# Fitting an antibody Fv to a YCII-related protein

The target is a YCII-related domain-containing protein from Pseudomonadota: MFIISITYKVDLSLVEQHLEAHRTYLDKYYSNGIFVISGATKPRTGGTIIARASRRVIIEAIVKEDPFYKAGIADYSIVEFVPSKARVGLETLLEG

The starting binder is an antibody Fv: VH: EVQLLESGGGLVQPGGSLRLSCAASGFTVSSYNMMWVRQAPGKGLEWVSSISTYRGSTFYADTVKGRFTISRDNSKNTLYLQMNSLRAEDTAVYYCARGSIRFIFAIAYWGQGTLVTVSS VL: QSALTQPASVSGSPGQSITISCTGTSSDSEYIYVFSWYQQHPGKAPKLMIYDDDERPSGVSNRFSGSKSGNTASLTISGLQAEDEADYYCSSFNLQGEYVFGTGTKVTVL

The two are predicted to dock like this:
């Protein structure tokens, strides 16, 4: 599984100009099962996406499709981790 | 044990309608992406349709868009394919299939198939 | 997309190795394609043999191996046996949520 950290490089007013497009992008990757959960950071300096894929190169390509990436308004970091424990009701996250 | 059992295949005239069912056991259909894959006699595999766990989003091959509808009934643990305006080229064995969280880009679980014949 | 091209047939003698190719035709975002391979005996449902380009599911013989170079995936069957005579399909999953199957390859054991 992967942690995608988004850090804004511009004021939130410029970020908000791309926000609808970004949400449409997220819906696409929720629908195909790659994105698990996401949200804005507190304080709102960026966002976090938890994703699952077999390969890091897939996540790297998906990040480049983000309207925020295309607009050059955010920096991205990707951390891979292997899930070893999950609470009751989330055990399917351990399949893999 | 994961099991997928298709039913509802048969002979239908061009322009007719048919609803396929896929009874699932050993898992909850709402927890996995579900799909239909077909194979015309003596031909290759063709993906037909998928339904996502995310808001029930649906996807269709261009060859069936506007004619076929994928759905599920979570209370019956059953996947459906409503096929309208059937054509001779829709003649195929239709497989119910389940996505996997471990193999998110692969189809690990297949039913045995149900034959649909579209002929006058 | 119907753009995954496989040879129509491949043959080999028992104990030999054979390789089945699967080539995509699009040059843009297909570098994110992830390939799978399916074996299908006559009258049977397909069986997953390889996922994620080169991984084997539990219960699949290590005589089956997958690889990828660019837009071309390959399935290699080593130590060919009579039971390997079947149809083989590659597939890919595009990021639009669609599965694409290859044209299929009939393997004959001589």
């Amino acid at each position: 599984m992967f942690i995608i950290s988004i850090t804004y490089k511009v004021d939130l007013s410029l970020v908000e100009q791309h926000l609808e497009a970004h949400r449409t992008y997220l819906d696409k990757y929720y629908s195909n099962g790659i994105f698990v959960i996401s949200g804005a950071t507190k304080p709102r300096t960026g966002g976090t996406i938890i994703a699952r894929a077999s390969r890091r190169v897939i996540i790297e390509a998906i990040v480049k499709e983000d309207p925020f990436y295309k607009a050059g308004i955010a920096d991205y970091s990707i951390v891979e981790f292997v899930p070893s424990k999950a609470r009751v009701g989330l055990e399917t996250l351990l399949e893999g | 044990e994961v099991q997928l059992l298709e039913s509802g295949g048969g002979l239908v005239q061009p322009g007719g309608s048919l609803r396929l069912s896929c009874a699932a056991s050993g898992f909850t259909v709402s927890s996995y992406n579900m799909m239909w894959v077909r194979q015309a006699p003596g031909k290759g595999l063709e993906w037909v349709s998928s339904i996502s766990t995310y808001r029930g989003s649906t996807f269709y091959a261009d060859t069936v868009k506007g004619r076929f509808t994928i759905s599920r009934d979570n209370s019956k643990n059953t996947l459906y394919l409503q096929m309208n305006s059937l054509r001779a080229e829709d003649t195929a064995v239709y497989y119910c299939a389940r996505g996997s969280i471990r193999f998110i880009f692969a189809i690990a679980y297949w039913g045995q198939g149900t034959l649909v014949t579209v002929s006058s | 997309q119907s753009a995954l091209t496989q040879p129509a047939s491949v043959s080999g003698s028992p104990g030999q190795s054979i390789t089945i190719s699967c080539t995509g035709t699009s040059s843009d975002s297909e570098y994110i394609y992830v390939f799978s391979w399916y074996q299908q005996h006559p009258g049977k449902a397909p069986k997953l043999m390889i996922y994620d380009d080169d991984e084997r599911p539990s219960g699949v013989s290590n005589r089956f191996s997958g690889s990828k170079s660019g837009n071309t995936a390959s399935l290699t069957i080593s130590g060919l046996q009579a039971e390997d005579e079947a149809d083989y399909y590659c597939s890919s999953f595009n990021l639009q949520g669609e599965y694409v199957f290859g044209t299929g390859t009939k393997v004959t054991v001589l």

Residues are numbered sequentially along each chain. In the starting model, CDR-H2 meets the target helix carrying Asp27, Tyr30 and Ser31. CDR-H3 lies against target Ile34, Arg52, Ile58 and the C-terminal tail, while the acidic CDR-L2 faces target Ser54 and Arg55.

All structures and binding effects here are computed, not measured. Each candidate is compared with its parent, the best design so far.

## 1. Heavy-chain Asn33Arg and Arg55Gly, light-chain Gly97Lys

These replacements are predicted to weaken binding greatly. The original residues only graze the target, heavy-chain Asn33 and light-chain Gly97 near its Asn32, and heavy-chain Arg55 near its Asp27. Long, charged side chains may not fit beside Asn32, but the candidate has no reliable pose to check.

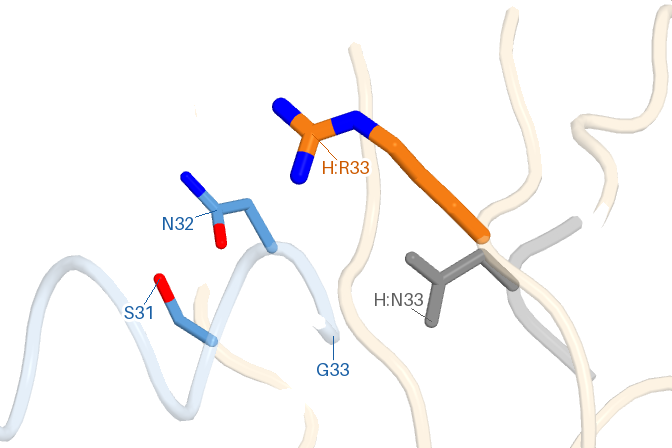
Heavy-chain Asn33Arg beside target Ser31, Asn32 and Gly33, with the old side chain gray, the new one orange and the target blue. In every panel, a dashed line is a polar contact in that particular model; only those that persist from model to model count as bonds in the text.

## 2. Heavy-chain Ser52Val, Tyr54Asn and Arg102Glu

Predicted affinity is lower, and the binding pose becomes uncertain. In the parent, heavy-chain Ser52 hydrogen-bonds to the backbone of target Ser31, while heavy-chain Tyr54 bonds to target Asp27 and covers Tyr30. Valine lacks the hydroxyl and asparagine the ring. The charge reversal near target Gly96 could also contribute.

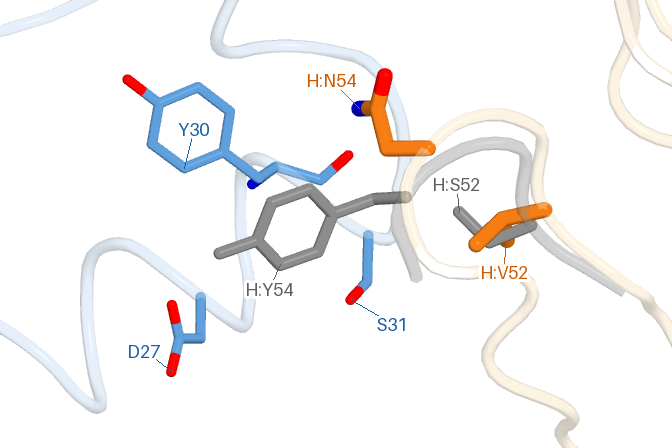
Heavy-chain Ser52Val and Tyr54Asn, laid onto the parent's pose, with target Asp27, Tyr30 and Ser31.

## 3. Heavy-chain Ile104Phe, light-chain Phe93His

The modelled interaction gets weaker. Heavy-chain Ile104 normally rests against target Ile34 and Arg52, and light-chain Phe93 against target Asn32. A bulkier ring at the first position or a more polar one at the second may spoil the fit, though no dependable pose emerges.

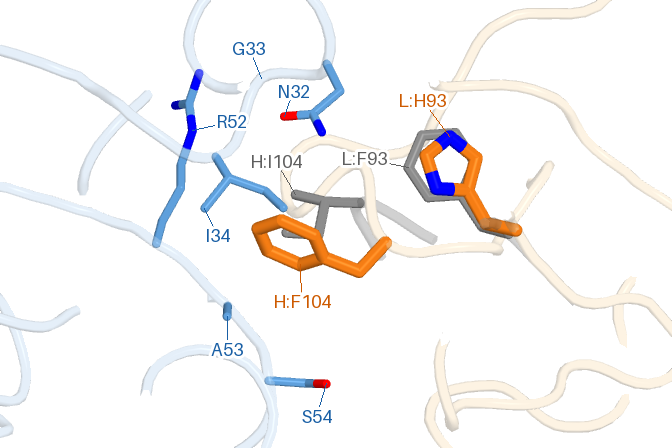
Heavy-chain Ile104Phe and light-chain Phe93His, laid onto the parent's pose, near target Asn32, Ile34 and Arg52.

## 4. Heavy-chain Ser57Thr and Ile101Phe, light-chain Val34Glu

This combination is predicted to strengthen binding and becomes the parent. Heavy-chain Phe101 keeps isoleucine's contacts with target Arg52 and Thr92, reaches Val36 and Leu93, and adds backbone hydrogen bonds to Arg52 and Glu95. The larger ring seems to fill a partly hydrophobic patch.

Heavy-chain Thr57 keeps the hydrogen bond to target Ser31 and adds packing. Light-chain Glu34 still touches target Ile58 and bonds to Ser54, which valine's side chain cannot do. Elsewhere, heavy-chain Arg55 gains a salt bridge to target Asp27. Any of the replacements could account for the gain.

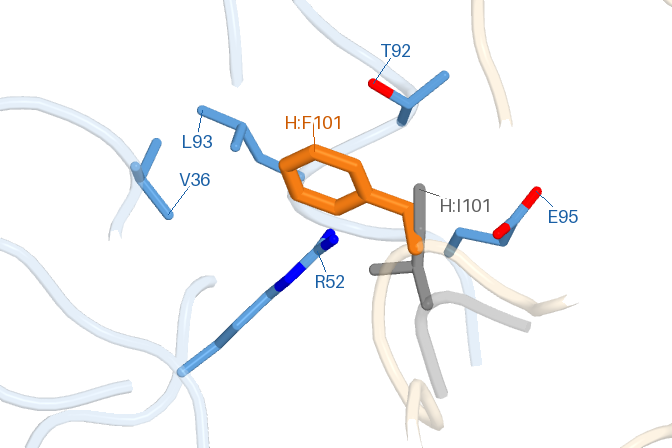
Heavy-chain Ile101Phe among target Val36, Arg52, Thr92, Leu93 and Glu95.

## 5. Heavy-chain Ser52Leu, light-chain Asp52Trp

Predicted affinity falls sharply, with no well-defined pose. Leucine removes the hydroxyl that bonds to target Ser31, and tryptophan puts a large ring where aspartate meets target Ser54 and Arg55. Either could crowd the interface.

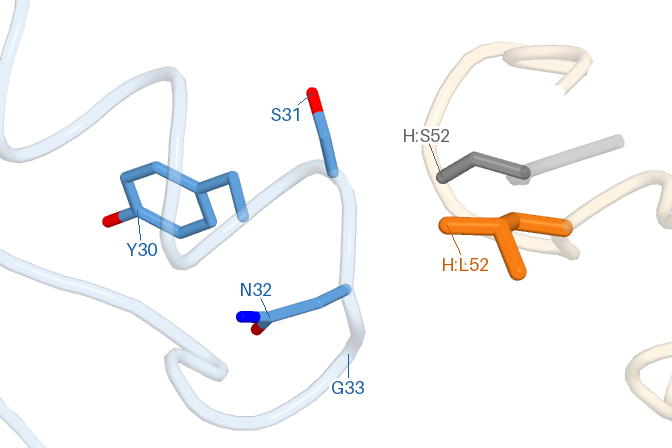
Heavy-chain Ser52Leu beside target Tyr30, Ser31, Asn32 and Gly33.

## 6. Heavy-chain Phe103Leu, light-chain Asp52Asn

Both replacements are predicted to be tolerated, with no clear gain, so the parent stays. Heavy-chain Leu103 gives up the contact with target Gly96. Light-chain Asn52 stays against target Ser54 but loses the backbone hydrogen bond to Arg55. Heavy-chain bonds to target Glu95 also disappear, suggesting that these contacts are dispensable here.

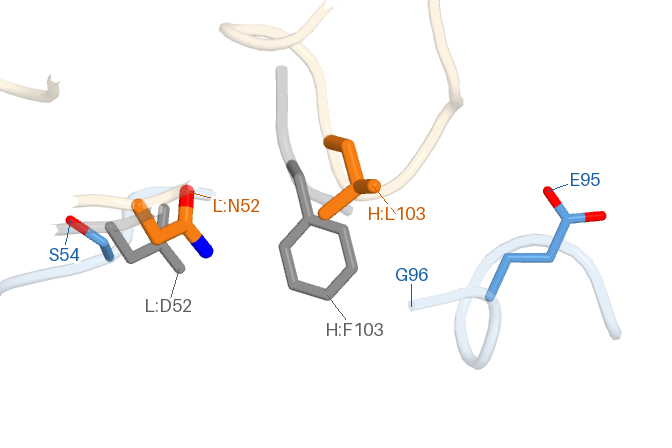
Light-chain Asp52Asn and heavy-chain Phe103Leu with target Ser54, Glu95 and Gly96.

## 7. Heavy-chain Ser52Tyr, light-chain Leu95Met

The pair is predicted to be highly damaging. In the parent, light-chain Leu95 nestles against target Tyr29 and Ile62, where flexible methionine might fit less well. The pose is again unresolved after heavy-chain Ser52 grows, hinting that even a hydroxyl-bearing replacement needs more room than target Ser31 allows.

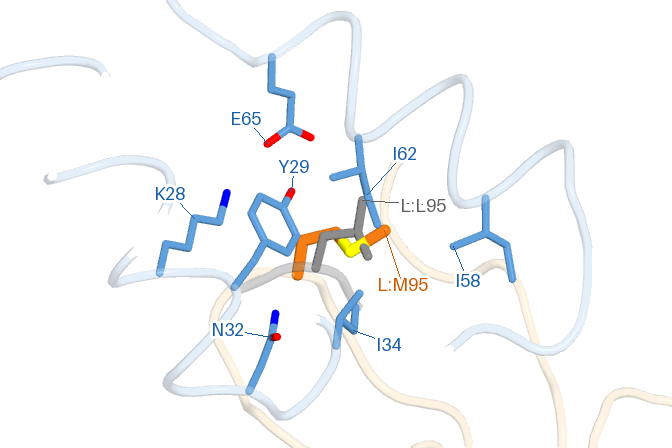
Light-chain Leu95Met near target Tyr29, Asn32 and Ile62.

## 8. Light-chain Gln96Asp and Glu98Thr

The modelled interaction gets stronger, and both replacements are carried forward. Light-chain position 96 only brushes target Lys28 before and after, and position 98 has no lasting target contact. Negative charge near the lysine may help, and light-chain Ile32 now meets target Ile58, but other contacts are lost and the gain has no clear explanation.

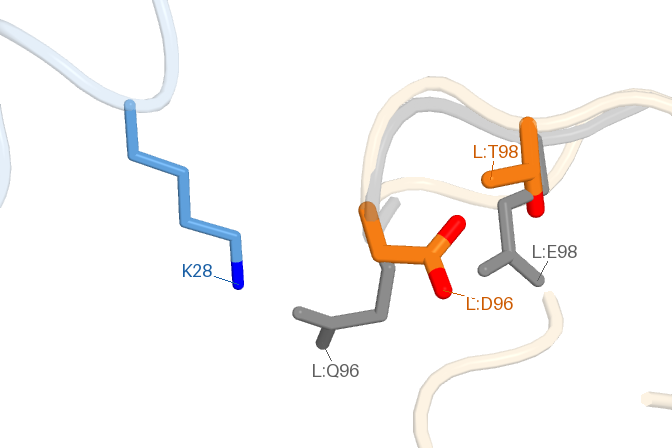
Light-chain Gln96Asp and Glu98Thr, with target Lys28.

## 9. Heavy-chain Arg55Asn and Phe59His, light-chain Glu34Ala

Predicted binding is much weaker. Heavy-chain Asn55 loses the salt bridge to target Asp27, and heavy-chain His59 scarcely reaches target Ser31, which phenylalanine covered. In the parent, light-chain Glu34 bonds to target Ser54, touches Ile58 and by now forms a salt bridge with Arg55. Alanine is too short and uncharged to do the same. These losses probably add up.

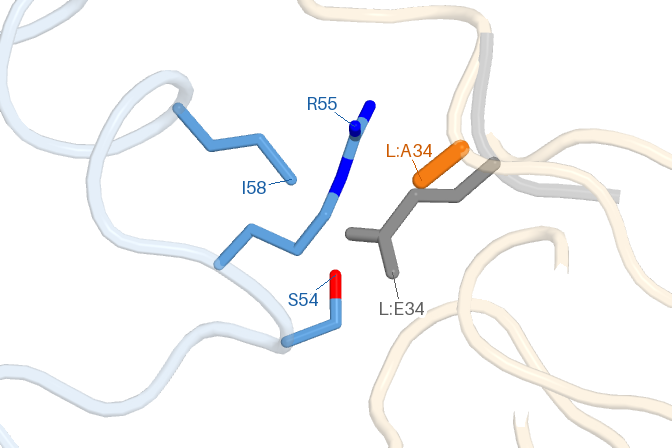
Light-chain Glu34Ala facing target Ser54, Arg55 and Ile58.

## 10. Heavy-chain Phe101Ile, light-chain Asp96Pro

Here predicted affinity is far lower. Back as isoleucine, heavy-chain position 101 keeps target Thr92 but loses Arg52 and Leu93, and heavy-chain Ile104 also loses target Arg52. This supports a role for the ring. However, light-chain Pro96, which gains contacts with target Lys28 and Asn32, may also distort its loop, since light-chain Leu95 loses its backbone bond to that asparagine.

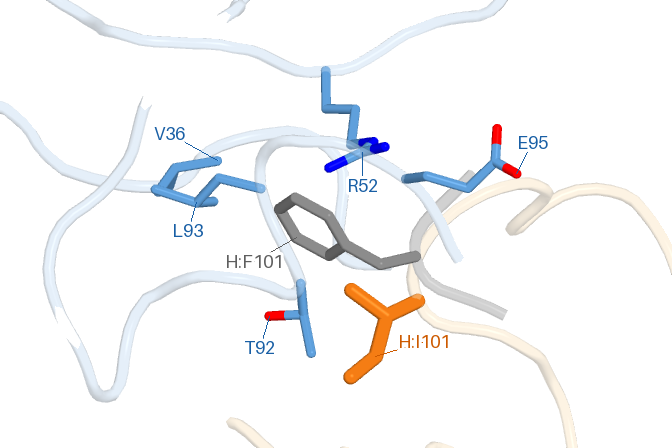
Heavy-chain Phe101Ile with target Val36, Arg52, Thr92 and Leu93.

## 11. Light-chain Glu34Leu and Phe93Leu

These changes are predicted to weaken binding. Light-chain Leu34 retains the contact with target Ile58 but cannot bond to Ser54 or pair with Arg55. Light-chain Leu93 hardly reaches target Asn32, where the ring used to rest. Hydrophobic contact alone appears insufficient at position 34, though both changes may cost something.

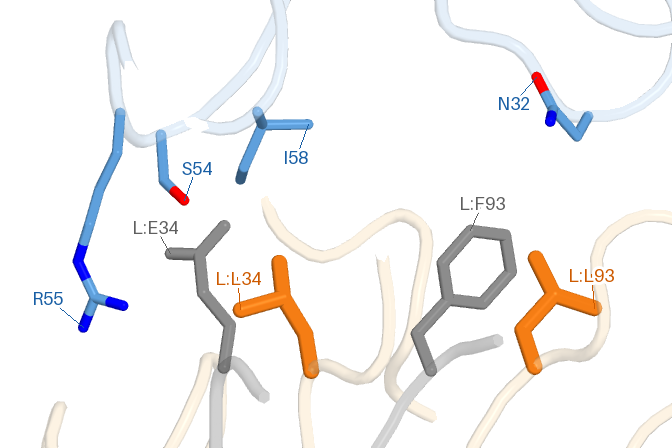
Light-chain Glu34Leu and Phe93Leu with target Asn32, Ser54, Arg55 and Ile58.

## 12. Heavy-chain Phe101Asp, Arg102Pro and Phe105Tyr

The modelled interaction gets far weaker, and no convincing pose remains. Aspartate brings charge to the patch around target Leu93. Proline restricts the loop where arginine lay along target Glu95 and Gly96, and tyrosine adds a hydroxyl near target Ile34 and Ile58. Each is a plausible cause.

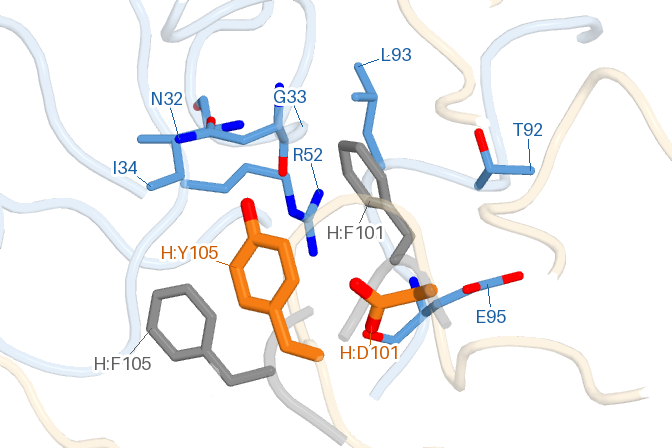
Heavy-chain Phe101Asp and Phe105Tyr, laid onto the parent's pose, near target Ile34, Arg52, Thr92 and Leu93.

## 13. Heavy-chain Val29Phe, Gly99Arg and Phe103Met

The set is predicted to be advantageous and forms the new parent. Where glycine made no steady contact, heavy-chain Arg99 hydrogen-bonds to the backbone of target Asn32, despite lying near the similarly charged target Arg52. Heavy-chain Asn33 gains a bond to the backbone of target Ser31. Positions 29 and 103 have no persistent target contact, so arginine is the likeliest contributor, although it is not tested alone.

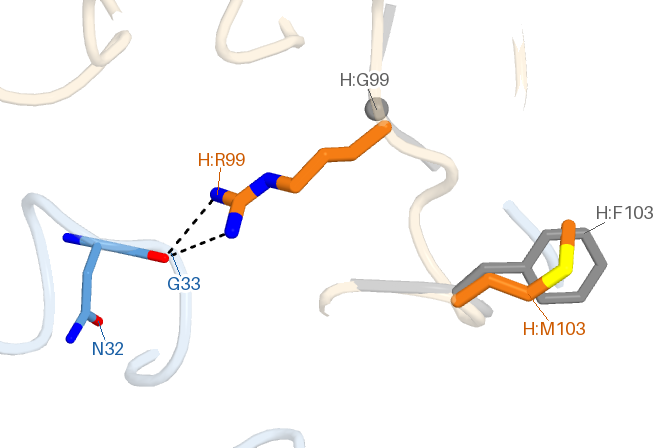
Heavy-chain Gly99Arg and Phe103Met, with target Asn32 and Gly33.

## 14. Light-chain Glu34Leu and Phe93Arg

Predicted affinity drops steeply. Light-chain Leu34 touches target Arg55 and Ile58 but again forfeits glutamate's hydrogen bond and salt bridge. Light-chain Arg93 trades ring packing for hydrogen bonds to target Asn32, and heavy-chain Ile104 loses target Arg52. The new bonds apparently do not repay these losses.

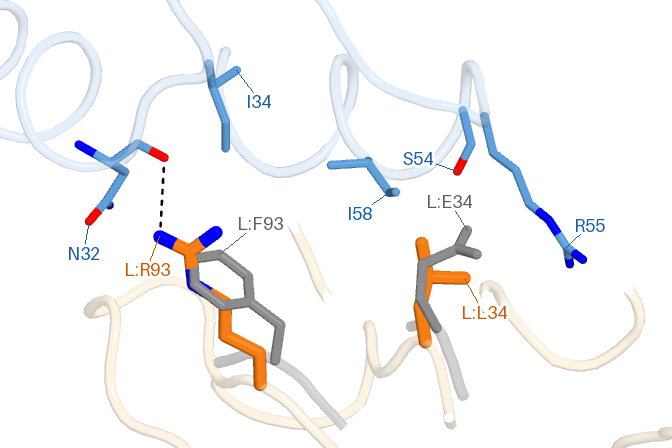
Light-chain Glu34Leu and Phe93Arg near target Asn32, Ser54, Arg55 and Ile58.

## 15. Light-chain Glu30Gly and Tyr99Trp

Predicted affinity is higher, and this candidate becomes the parent. Neither position holds a target contact before or after. Heavy-chain Tyr32, Ser100 and Phe101 gain contacts with target Glu95, so the effect may be indirect, perhaps through loop shape or the way the two chains sit together.

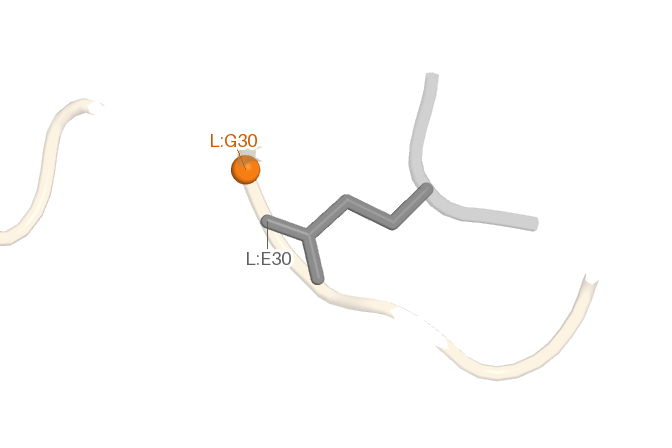
Light-chain Glu30Gly, with the old binder laid onto the new pose and no target residue close enough to draw.

## 16. Heavy-chain Ser52Glu and Ile104Gln

Together these are predicted to weaken binding severely, leaving the pose uncertain. Glutamate puts length and charge where serine bonds to target Ser31, and glutamine puts a polar group against target Ile34. Both may be costly to bury.

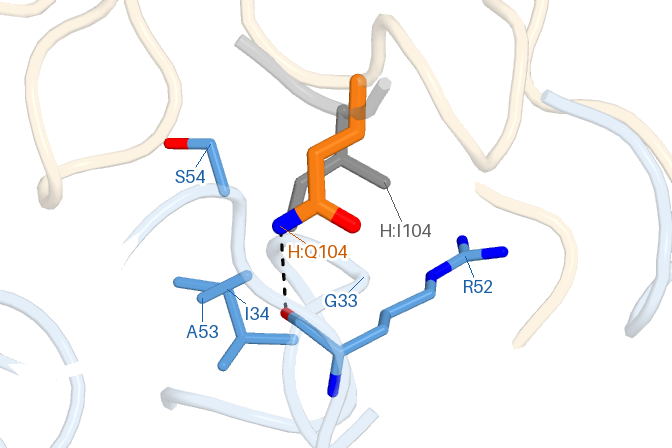
Heavy-chain Ile104Gln near target Ile34, Arg52 and Ala53.

## 17. Light-chain Ile32Val, Tyr33Asp and Asn94Ser

The modelled interaction is essentially unchanged, and the parent is kept. Light-chain Val32 sits against target Ile58, which isoleucine only skimmed, while positions 33 and 94 make no regular target contact. Light-chain Asp96 gains a salt bridge to target Lys28, a reminder that a new contact need not bring a net gain.

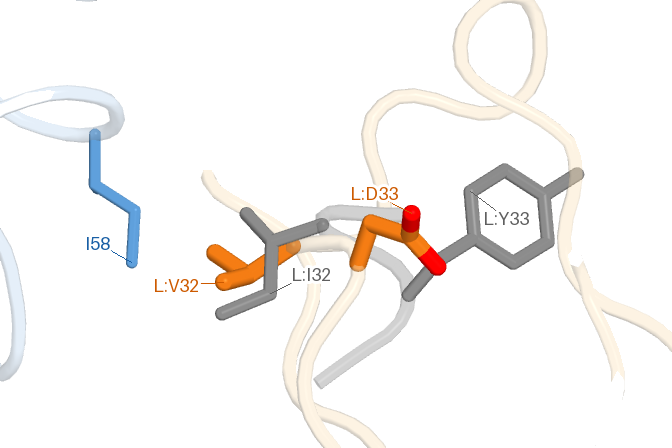
Light-chain Ile32Val and Tyr33Asp, with target Ile58.

## 18. Heavy-chain Arg55Lys, light-chain Asp52Trp

The pair is predicted to be damaging. Heavy-chain Lys55 keeps the salt bridge to target Asp27, and light-chain Trp52 keeps its contacts with target Ser54 and Arg55. The cost may lie elsewhere, as heavy-chain Tyr32 and Ser100 lose their hold on the target's tail. Because tryptophan permits a pose here, heavy-chain Ser52Leu becomes the stronger suspect in candidate 5.

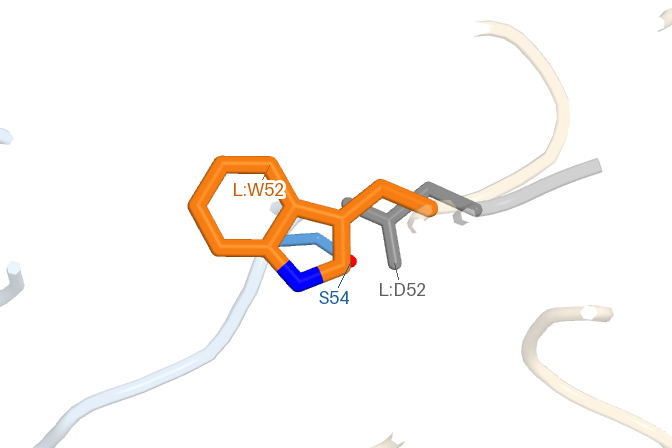
Light-chain Asp52Trp beside target Ser54.

## The resulting design

Candidate 15 is the best overall, with a confidently modelled interface and much higher predicted affinity than the start. It carries heavy-chain Val29Phe, Ser57Thr, Gly99Arg, Ile101Phe and Phe103Met, and light-chain Glu30Gly, Val34Glu, Gln96Asp, Glu98Thr and Tyr99Trp.

Its sequence is: VH: EVQLLESGGGLVQPGGSLRLSCAASGFTFSSYNMMWVRQAPGKGLEWVSSISTYRGTTFYADTVKGRFTISRDNSKNTLYLQMNSLRAEDTAVYYCARRSFRMIFAIAYWGQGTLVTVSS VL: QSALTQPASVSGSPGQSITISCTGTSSDSGYIYEFSWYQQHPGKAPKLMIYDDDERPSGVSNRFSGSKSGNTASLTISGLQAEDEADYYCSSFNLDGTWVFGTGTKVTVL

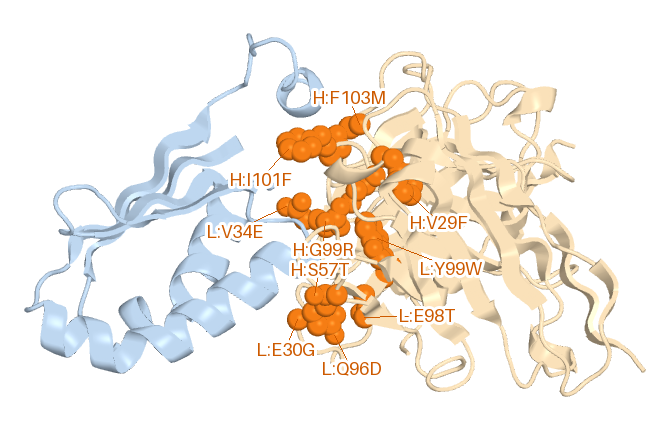
The final complex, with the target pale blue, the binder pale orange and side chains that differ from the start as orange spheres.

## What this target wants

Every candidate combines replacements, so preferences at single positions are inferences.

Along the target's Asp27 to Asn32 helix, the predictions favor a small hydroxyl at heavy-chain 52, aromatic rings at heavy-chain 54 and 59, and arginine at heavy-chain 55 to pair with Asp27. Heavy-chain Thr57 and Arg99 add hydrogen bonds, while light-chain Phe93 and Leu95 supply packing.

In CDR-H3, they favor phenylalanine at heavy-chain 101 against target Val36, Arg52, Thr92 and Leu93, with hydrophobic Ile104 and Phe105 over target Ile34. Heavy-chain Arg102 follows the target's tail.

Around target Ser54 and Arg55, they favor an acidic light-chain surface, especially Glu34, supported by the salt bridges of light-chain Asp53 and Asp54.

The predictions argue against enlarging heavy-chain Ser52, putting polar side chains on the hydrophobic CDR-H3 contacts, stripping the charge from light-chain Glu34, or replacing light-chain Phe93. Heavy-chain 103 and light-chain 32, 33 and 94 appear more forgiving.